# Designing a nanobody against a PIN-family toxin

A tryptophan on a strand stands out in this otherwise mostly helical site, where hydrophobic side chains mingle with glutamates. The target was a putative PIN-family toxin component of a toxin-antitoxin system from Gammaproteobacteria, and the binder was a nanobody. All structures and binding changes described here were computed, and none was measured.

Target sequence: MKAERVVIDSNVLIAALISPAGTARRVIDTVLDREIDVLLSEAVFTGLVSRLERPKFDRYREADAWNQFLSELVELAIWHEDTGVAAGVSCDADDDKFLALAAIGRADAIISGDHDLLELGSYEGIPILAPAQFLQDLRD

Starting nanobody: EVQLVESGGGLVQTGDSLRLSCAASGSTGDIAKAAWFRQAPGKQRELVARVIFDNIYQYADFAKVRFTISRDTAKQTVYLQMSSLRPEDTAVYYCAVLVEGKQYWGQGTQVTVSS

Computed backbone of the complex, before any changes:
Amino acid sequence: MKAERVVIDSNVLIAALISPAGTARRVIDTVLDREIDVLLSEAVFTGLVSRLERPKFDRYREADAWNQFLSELVELAIWHEDTGVAAGVSCDADDDKFLALAAIGRADAIISGDHDLLELGSYEGIPILAPAQFLQDLRD
Amino acid sequence: EVQLVESGGGLVQTGDSLRLSCAASGSTGDIAKAAWFRQAPGKQRELVARVIFDNIYQYADFAKVRFTISRDTAKQTVYLQMSSLRPEDTAVYYCAVLVEGKQYWGQGTQVTVSS
């Protein structure tokens, strides 16, 4: 697949920070290497920041690499306004923000490991892909 | 609960400077994750500047050179220093803080820049 714009689930971003050798990290590295735009909205970003405030992440927030990652994300991301267009689409209302962002930003894929999102398969023609599946589809 | 009160807005001329203040009150008063947004008539609200934790900053392109966000933790106050103001900076400016997963907003302060 050709991908120019992606939405990345907060848990995939967090996994990339925690596990430098993991598949989530390979997704982030590949997206950056291919200059694929990461989309953000205020709702997605504030959800990410609030998850990062959890005490289990305290040791990671003190590292320079963590600060560099967050600074780069906010600078490089393409920001879109919040909308309510996807309210109630998924089983978890917190996930609806990723669908709404993908729609307004015209994303080529939503990258998520969340079973509720993956069960949808797609949203408005935008595929929802696990990290490994996204990497595989990019090779074609 | 957090309450935010903006002040420092007003009518100024092109080229002037202003400092906006946002006083945070309530049981926490946490301003570690603070932002300024603005909304001009007929336009969508947009980010001006943000600081997250101690040292992660984001500025809109129009603000990168002319505006500075800062905080005074002793006073629990967030500032926006604006310089070289232009008519296109005319807007209502809103303070926001993110505390325990919830974003709090002030009521806004009007900035009007005449030519």

Residues are numbered sequentially along each chain, without an antibody numbering scheme. Each trial mutated the reference, meaning the best binder so far, which at first was the starting nanobody.

## 1. R50K and G101D

The binder's Arg50, in CDR2, formed a salt bridge with target Glu42 and packed against target Phe45. Gly101, in CDR3, only grazed target Ser50 and Glu53. Together, R50K and G101D were predicted to be strongly detrimental and were discarded. No reliable pose emerged. Lysine may have lacked the reach of arginine's flat guanidinium group, or aspartate may have repelled target Glu53, but the pair could not be separated.

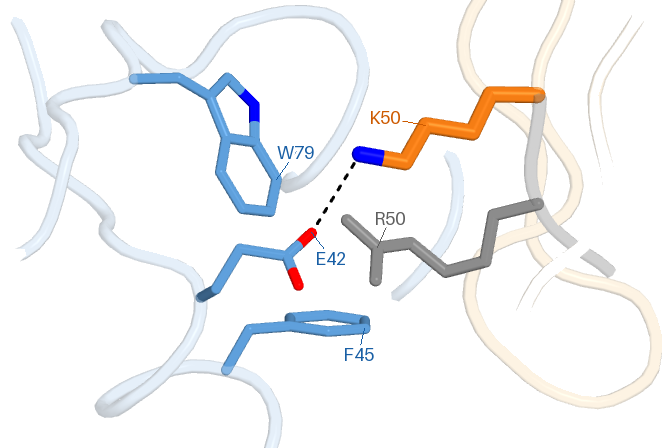
R50K near target Glu42, Phe45 and Trp79, with the old side chain gray, the new one orange and target residues blue. These views use one predicted model apiece and draw its polar contacts as dashes; a bond that most other predictions lack is treated as absent in the text.

## 2. Q58L

Q58L replaced a CDR2 glutamine that rested against target Val74 and Trp79. The predicted verdict was an impaired binder, so Gln58 stayed. The variant could not be placed with confidence. Although its neighbours were hydrophobic, this position may have needed glutamine's length or polar tip.

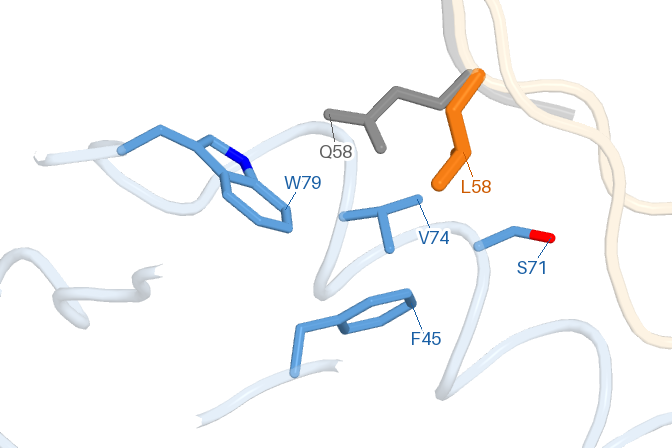
Q58L laid onto the earlier design's pose, near target Phe45, Ser71, Val74 and Trp79.

## 3. G101A

G101A added a methyl group where glycine had brushed target Ser50 and Glu53. This was probably a neutral change, by prediction, and was not kept. Ala101 merely skimmed target Ser50, suggesting that the methyl had little to bury. Elsewhere, binder Phe53 reached target Leu70 and binder Ile56 reached target Asn67, without evident benefit.

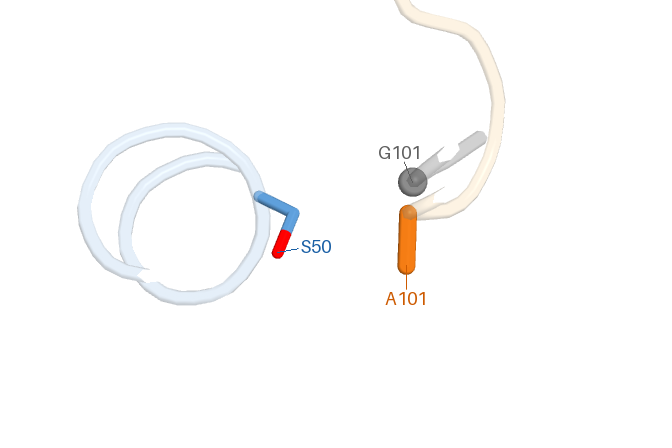
G101A beside target Ser50.

## 4. K33H and Q103T

Lys33, in CDR1, lay against target Val49 and Glu53, forming a salt bridge with the latter. Gln103, in CDR3, hardly met target Thr46. The computed effect of K33H with Q103T was strongly positive, and this variant became the reference.

His33 gave up the salt bridge and only lightly touched target Phe45, Thr46 and Val49, while Thr103 remained marginal. Binder Ala32 now packed against target Glu53, and binder Phe53 gained target Leu52 and Leu70. Binder Gln58 lost its packing with target Trp79, as did binder Leu98 with target Thr46. Removing a charge beside hydrophobic residues may have let the loops settle, though neither mutation could be credited alone.

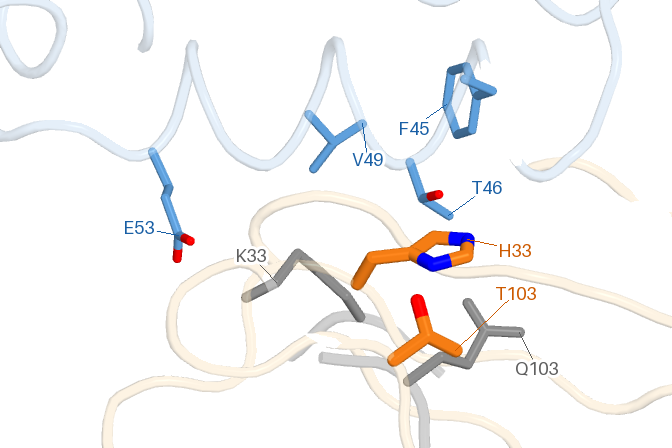
K33H and Q103T with target Phe45, Thr46, Val49 and Glu53.

## 5. R50H and I52F

R50H altered the arginine bridging to target Glu42, and I52F enlarged a CDR2 residue seated on target Phe45 and Val49. The variant was expected to lose much of its affinity and was dropped. Its pose was uncertain. A short, largely uncharged histidine could have forfeited the salt bridge, and phenylalanine could have crowded the interface.

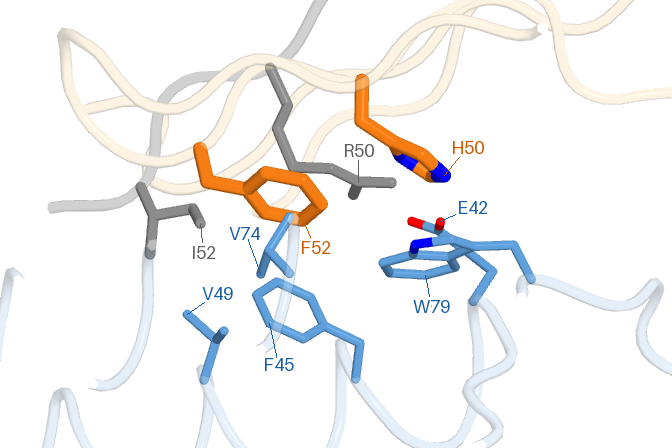
I52F and R50H with target Glu42, Phe45, Val49, Val74 and Trp79.

## 6. F53L

The binder's Phe53, in CDR2, nestled among target Val49, Leu52, Glu53, Arg61 and Leu70. Introducing F53L gave far looser predicted binding, leaving the reference unchanged. Leucine retained target Glu53 and Arg61 but lost the hydrophobic partners, and new packing between binder His33 and target Phe45 did not compensate. The smaller side chain apparently underfilled the pocket.

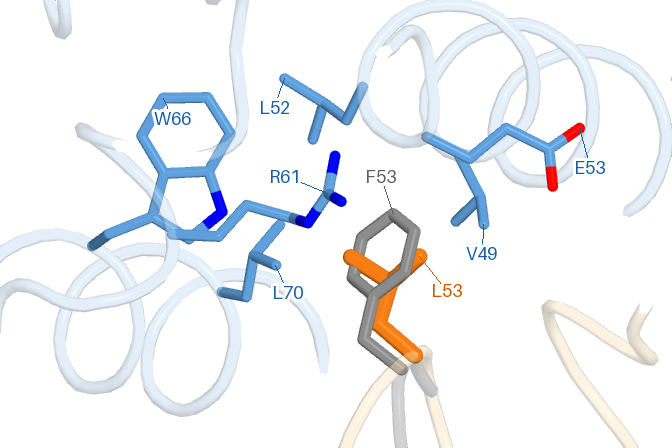
F53L among target Val49, Leu52, Glu53, Arg61, Trp66 and Leu70.

## 7. F53Y

F53Y added a hydroxyl to the same pocket-filling ring. It was computed to be highly detrimental and was rejected. Tyr53 packed only against target Arg61, while binder His33 again gained target Phe45. The hydroxyl probably had neither room nor a polar partner deep in the pocket, displacing the ring.

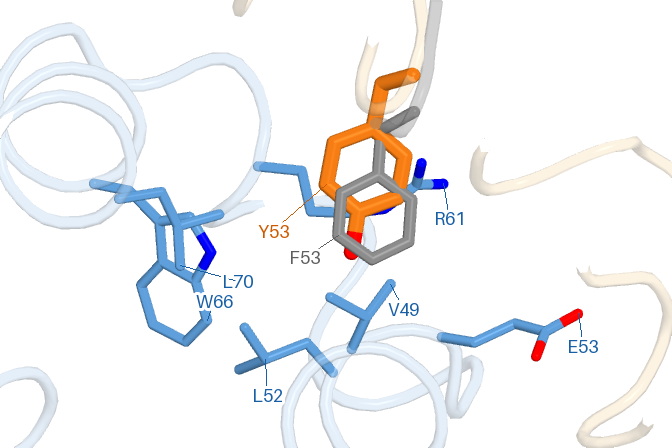
F53Y among target Val49, Leu52, Glu53, Arg61, Trp66 and Leu70.

## 8. R50Y and F53I

R50Y replaced the binder's partner for target Glu42 and Phe45, while F53I replaced the ring lying between target Val49, Leu52 and Leu70. The prediction was a severely impaired binder, and neither mutation was retained. No dependable pose was found. Losing the charge, losing the ring, or both could have been responsible.

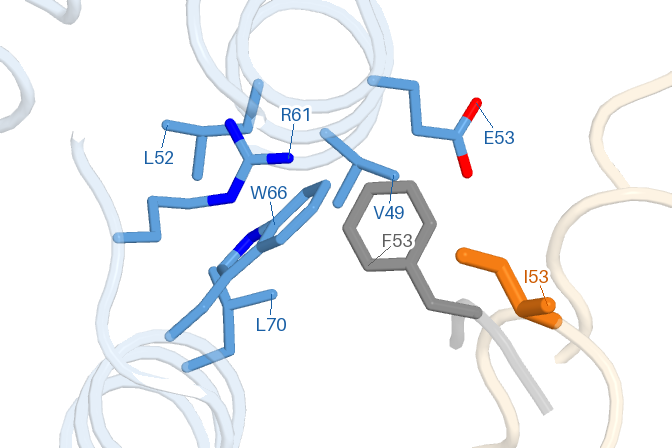
F53I among target Val49, Leu52, Glu53, Arg61, Trp66 and Leu70.

## 9. H33R

H33R put a positive charge where histidine had lightly touched target Phe45, Thr46 and Val49. This was probably a much worse binder, as modelled, so His33 remained.

Like the original lysine, Arg33 packed against target Val49 and formed a salt bridge with target Glu53. Binder Leu98 regained target Thr46, but binder Ala32 lost target Glu53, binder Ile56 lost target Ser71, and binder Gln58 lost a hydrogen bond to the backbone of target Val74. The salt bridge seemingly did not repay the cost of burying a charge and disturbing other contacts.

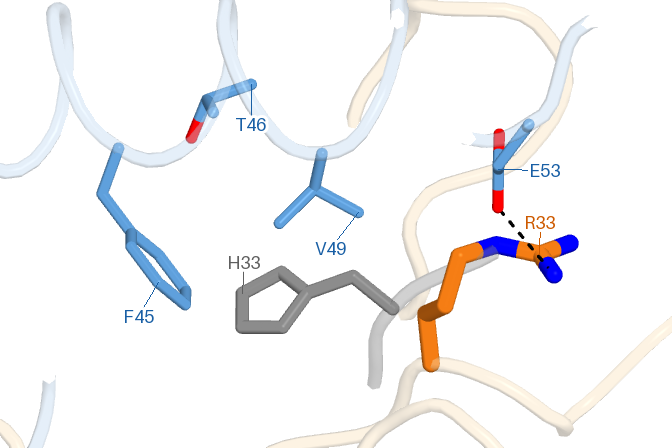
H33R with target Phe45, Thr46, Val49 and Glu53.

## 10. H33M

H33M exchanged that lightly engaged histidine for a flexible, nonpolar side chain. The predicted effect on binding was positive, and the variant became the reference. Met33 packed against target Phe45 and Val49, and binder Leu98 recovered target Thr46, although binder Gln58 lost its hydrogen bond to the target Val74 backbone. Methionine plausibly covered this hydrophobic patch without the cost of stripping water from a charge.

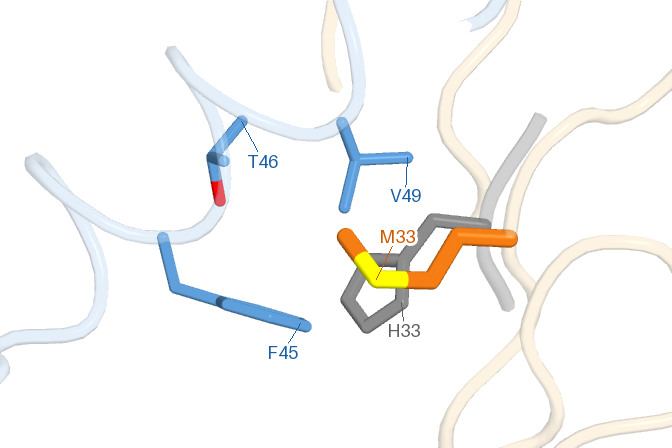
H33M with target Phe45, Thr46 and Val49.

## 11. D30P

D30P changed a CDR1 aspartate at the fringe of target Glu53. The variant was expected to keep roughly the reference's affinity and was not adopted. Proline was just as peripheral, which probably explained why losing the charge mattered little.

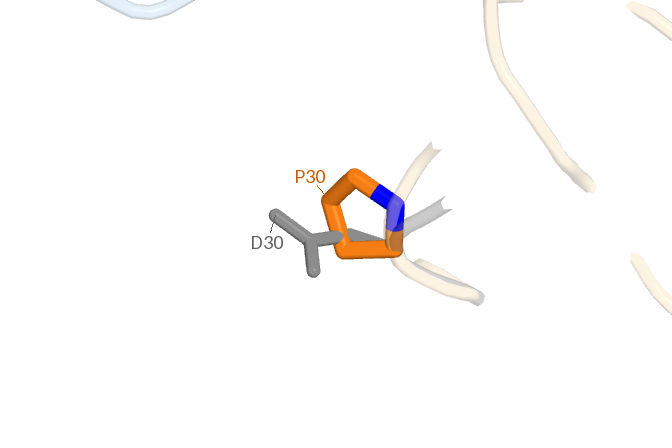
D30P, with no target residue close enough to be drawn.

## 12. T103E

The binder's Thr103 made only glancing contact with target Thr46. With T103E, predicted binding held steady, and threonine stayed. Glu103 was equally detached, and added packing between binder framework Gln44 and target Glu81 brought no clear gain. This position was probably too exposed to discriminate.

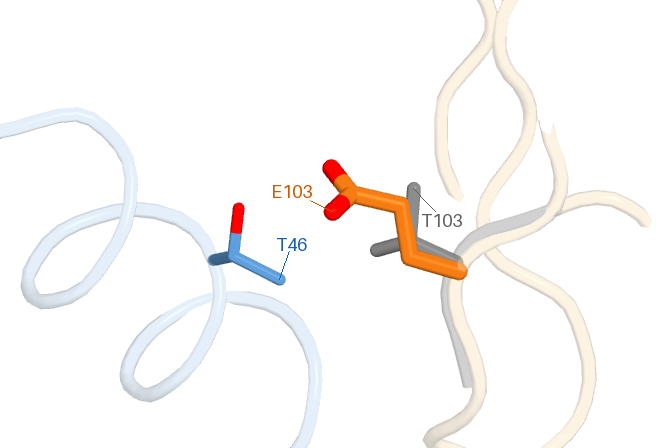
T103E beside target Thr46.

## 13. I56Y and L98H

Ile56, in CDR2, lay against target Asn67, Leu70 and Ser71, while Leu98, in CDR3, covered target Thr46 and Val49. Combining I56Y and L98H was predicted to be very detrimental, and both were discarded. Tyr56 shifted to target Ser71 and Val74, His98 moved to target Ser50, and binder Gln44 packed against target Glu81. Abandoning target Leu70 and Val49 probably hurt, though each mutation's share was unknown.

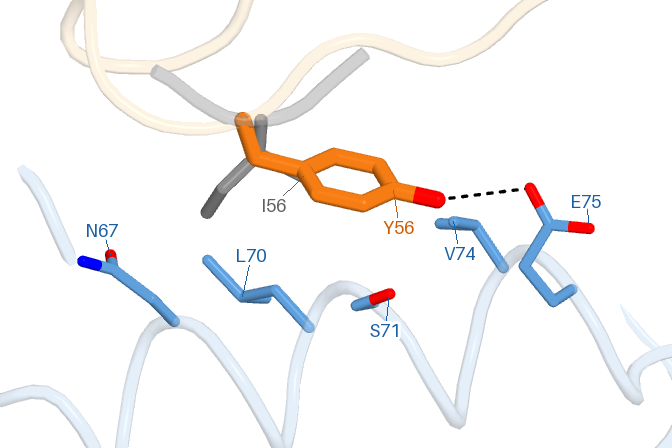
I56Y with target Asn67, Leu70, Ser71, Val74 and Glu75.

## 14. R50D

R50D reversed the charge of the binder residue contacting target Glu42 and Phe45. The computed verdict was a greatly impaired binder, so arginine remained. No trustworthy pose resulted. Aspartate probably repelled target Glu42 and was too short to cover Phe45. This isolated mutation supported the idea that losing arginine had also hurt the paired variants.

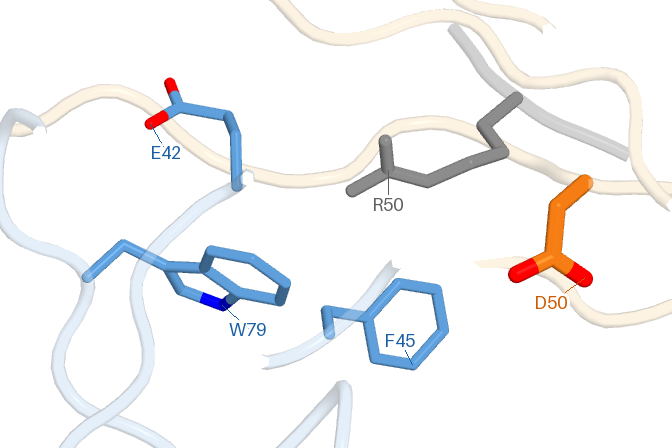
R50D near target Glu42, Phe45 and Trp79.

## 15. E100Y

E100Y replaced a CDR3 glutamate that scarcely reached target Glu53. It was modelled as a probably neutral change and was not carried forward. Tyr100 made a backbone hydrogen bond to target Glu53, but the ring apparently found nothing to pack against.

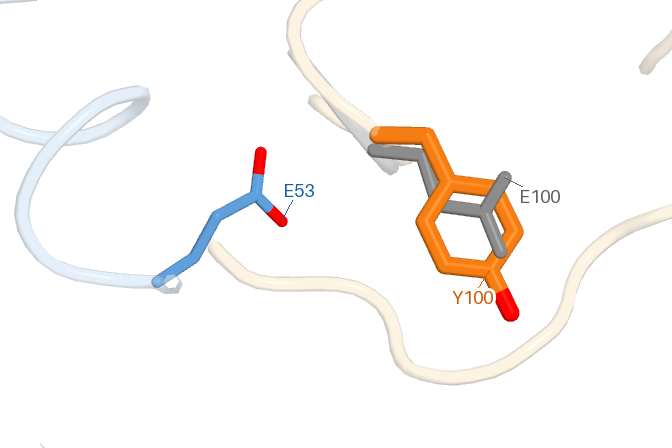
E100Y beside target Glu53.

## What the target wants from a binder

The best design came from trial 10. It carried K33M and Q103T relative to the start, with far better predicted binding and a confidently modelled interface.

Final nanobody: EVQLVESGGGLVQTGDSLRLSCAASGSTGDIAMAAWFRQAPGKQRELVARVIFDNIYQYADFAKVRFTISRDTAKQTVYLQMSSLRPEDTAVYYCAVLVEGKTYWGQGTQVTVSS

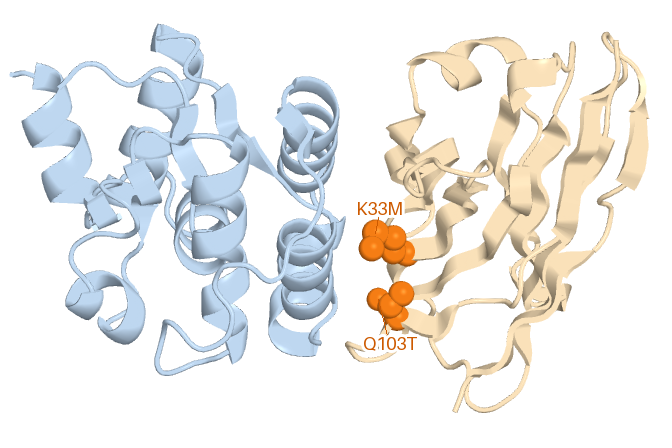
The final complex, with the target pale blue, the binder pale orange and the side chains that differ from the start shown as orange spheres.

The predictions favored hydrophobic coverage of target Phe45 and Val49, supplied by binder Met33, Ile52 and Leu98. They favored phenylalanine at binder position 53, in the pocket lined by target Val49, Leu52, Arg61 and Leu70, and arginine at binder position 50, facing target Glu42. Binder Gln58 was preferred to leucine beside target Val74 and Trp79. Ile56 covered target Leu70, although it, Ile52 and Leu98 were never tested alone. Binder Gln44 and Lys64 added untested polar links to target Glu81 and Glu75, respectively.

Binder positions 30, 100, 101 and 103 tolerated the single mutations tried, without predicted gain. The predictions argued against replacing Arg50, shrinking or hydroxylating Phe53, and placing a positive charge at position 33, even one that formed a salt bridge with target Glu53.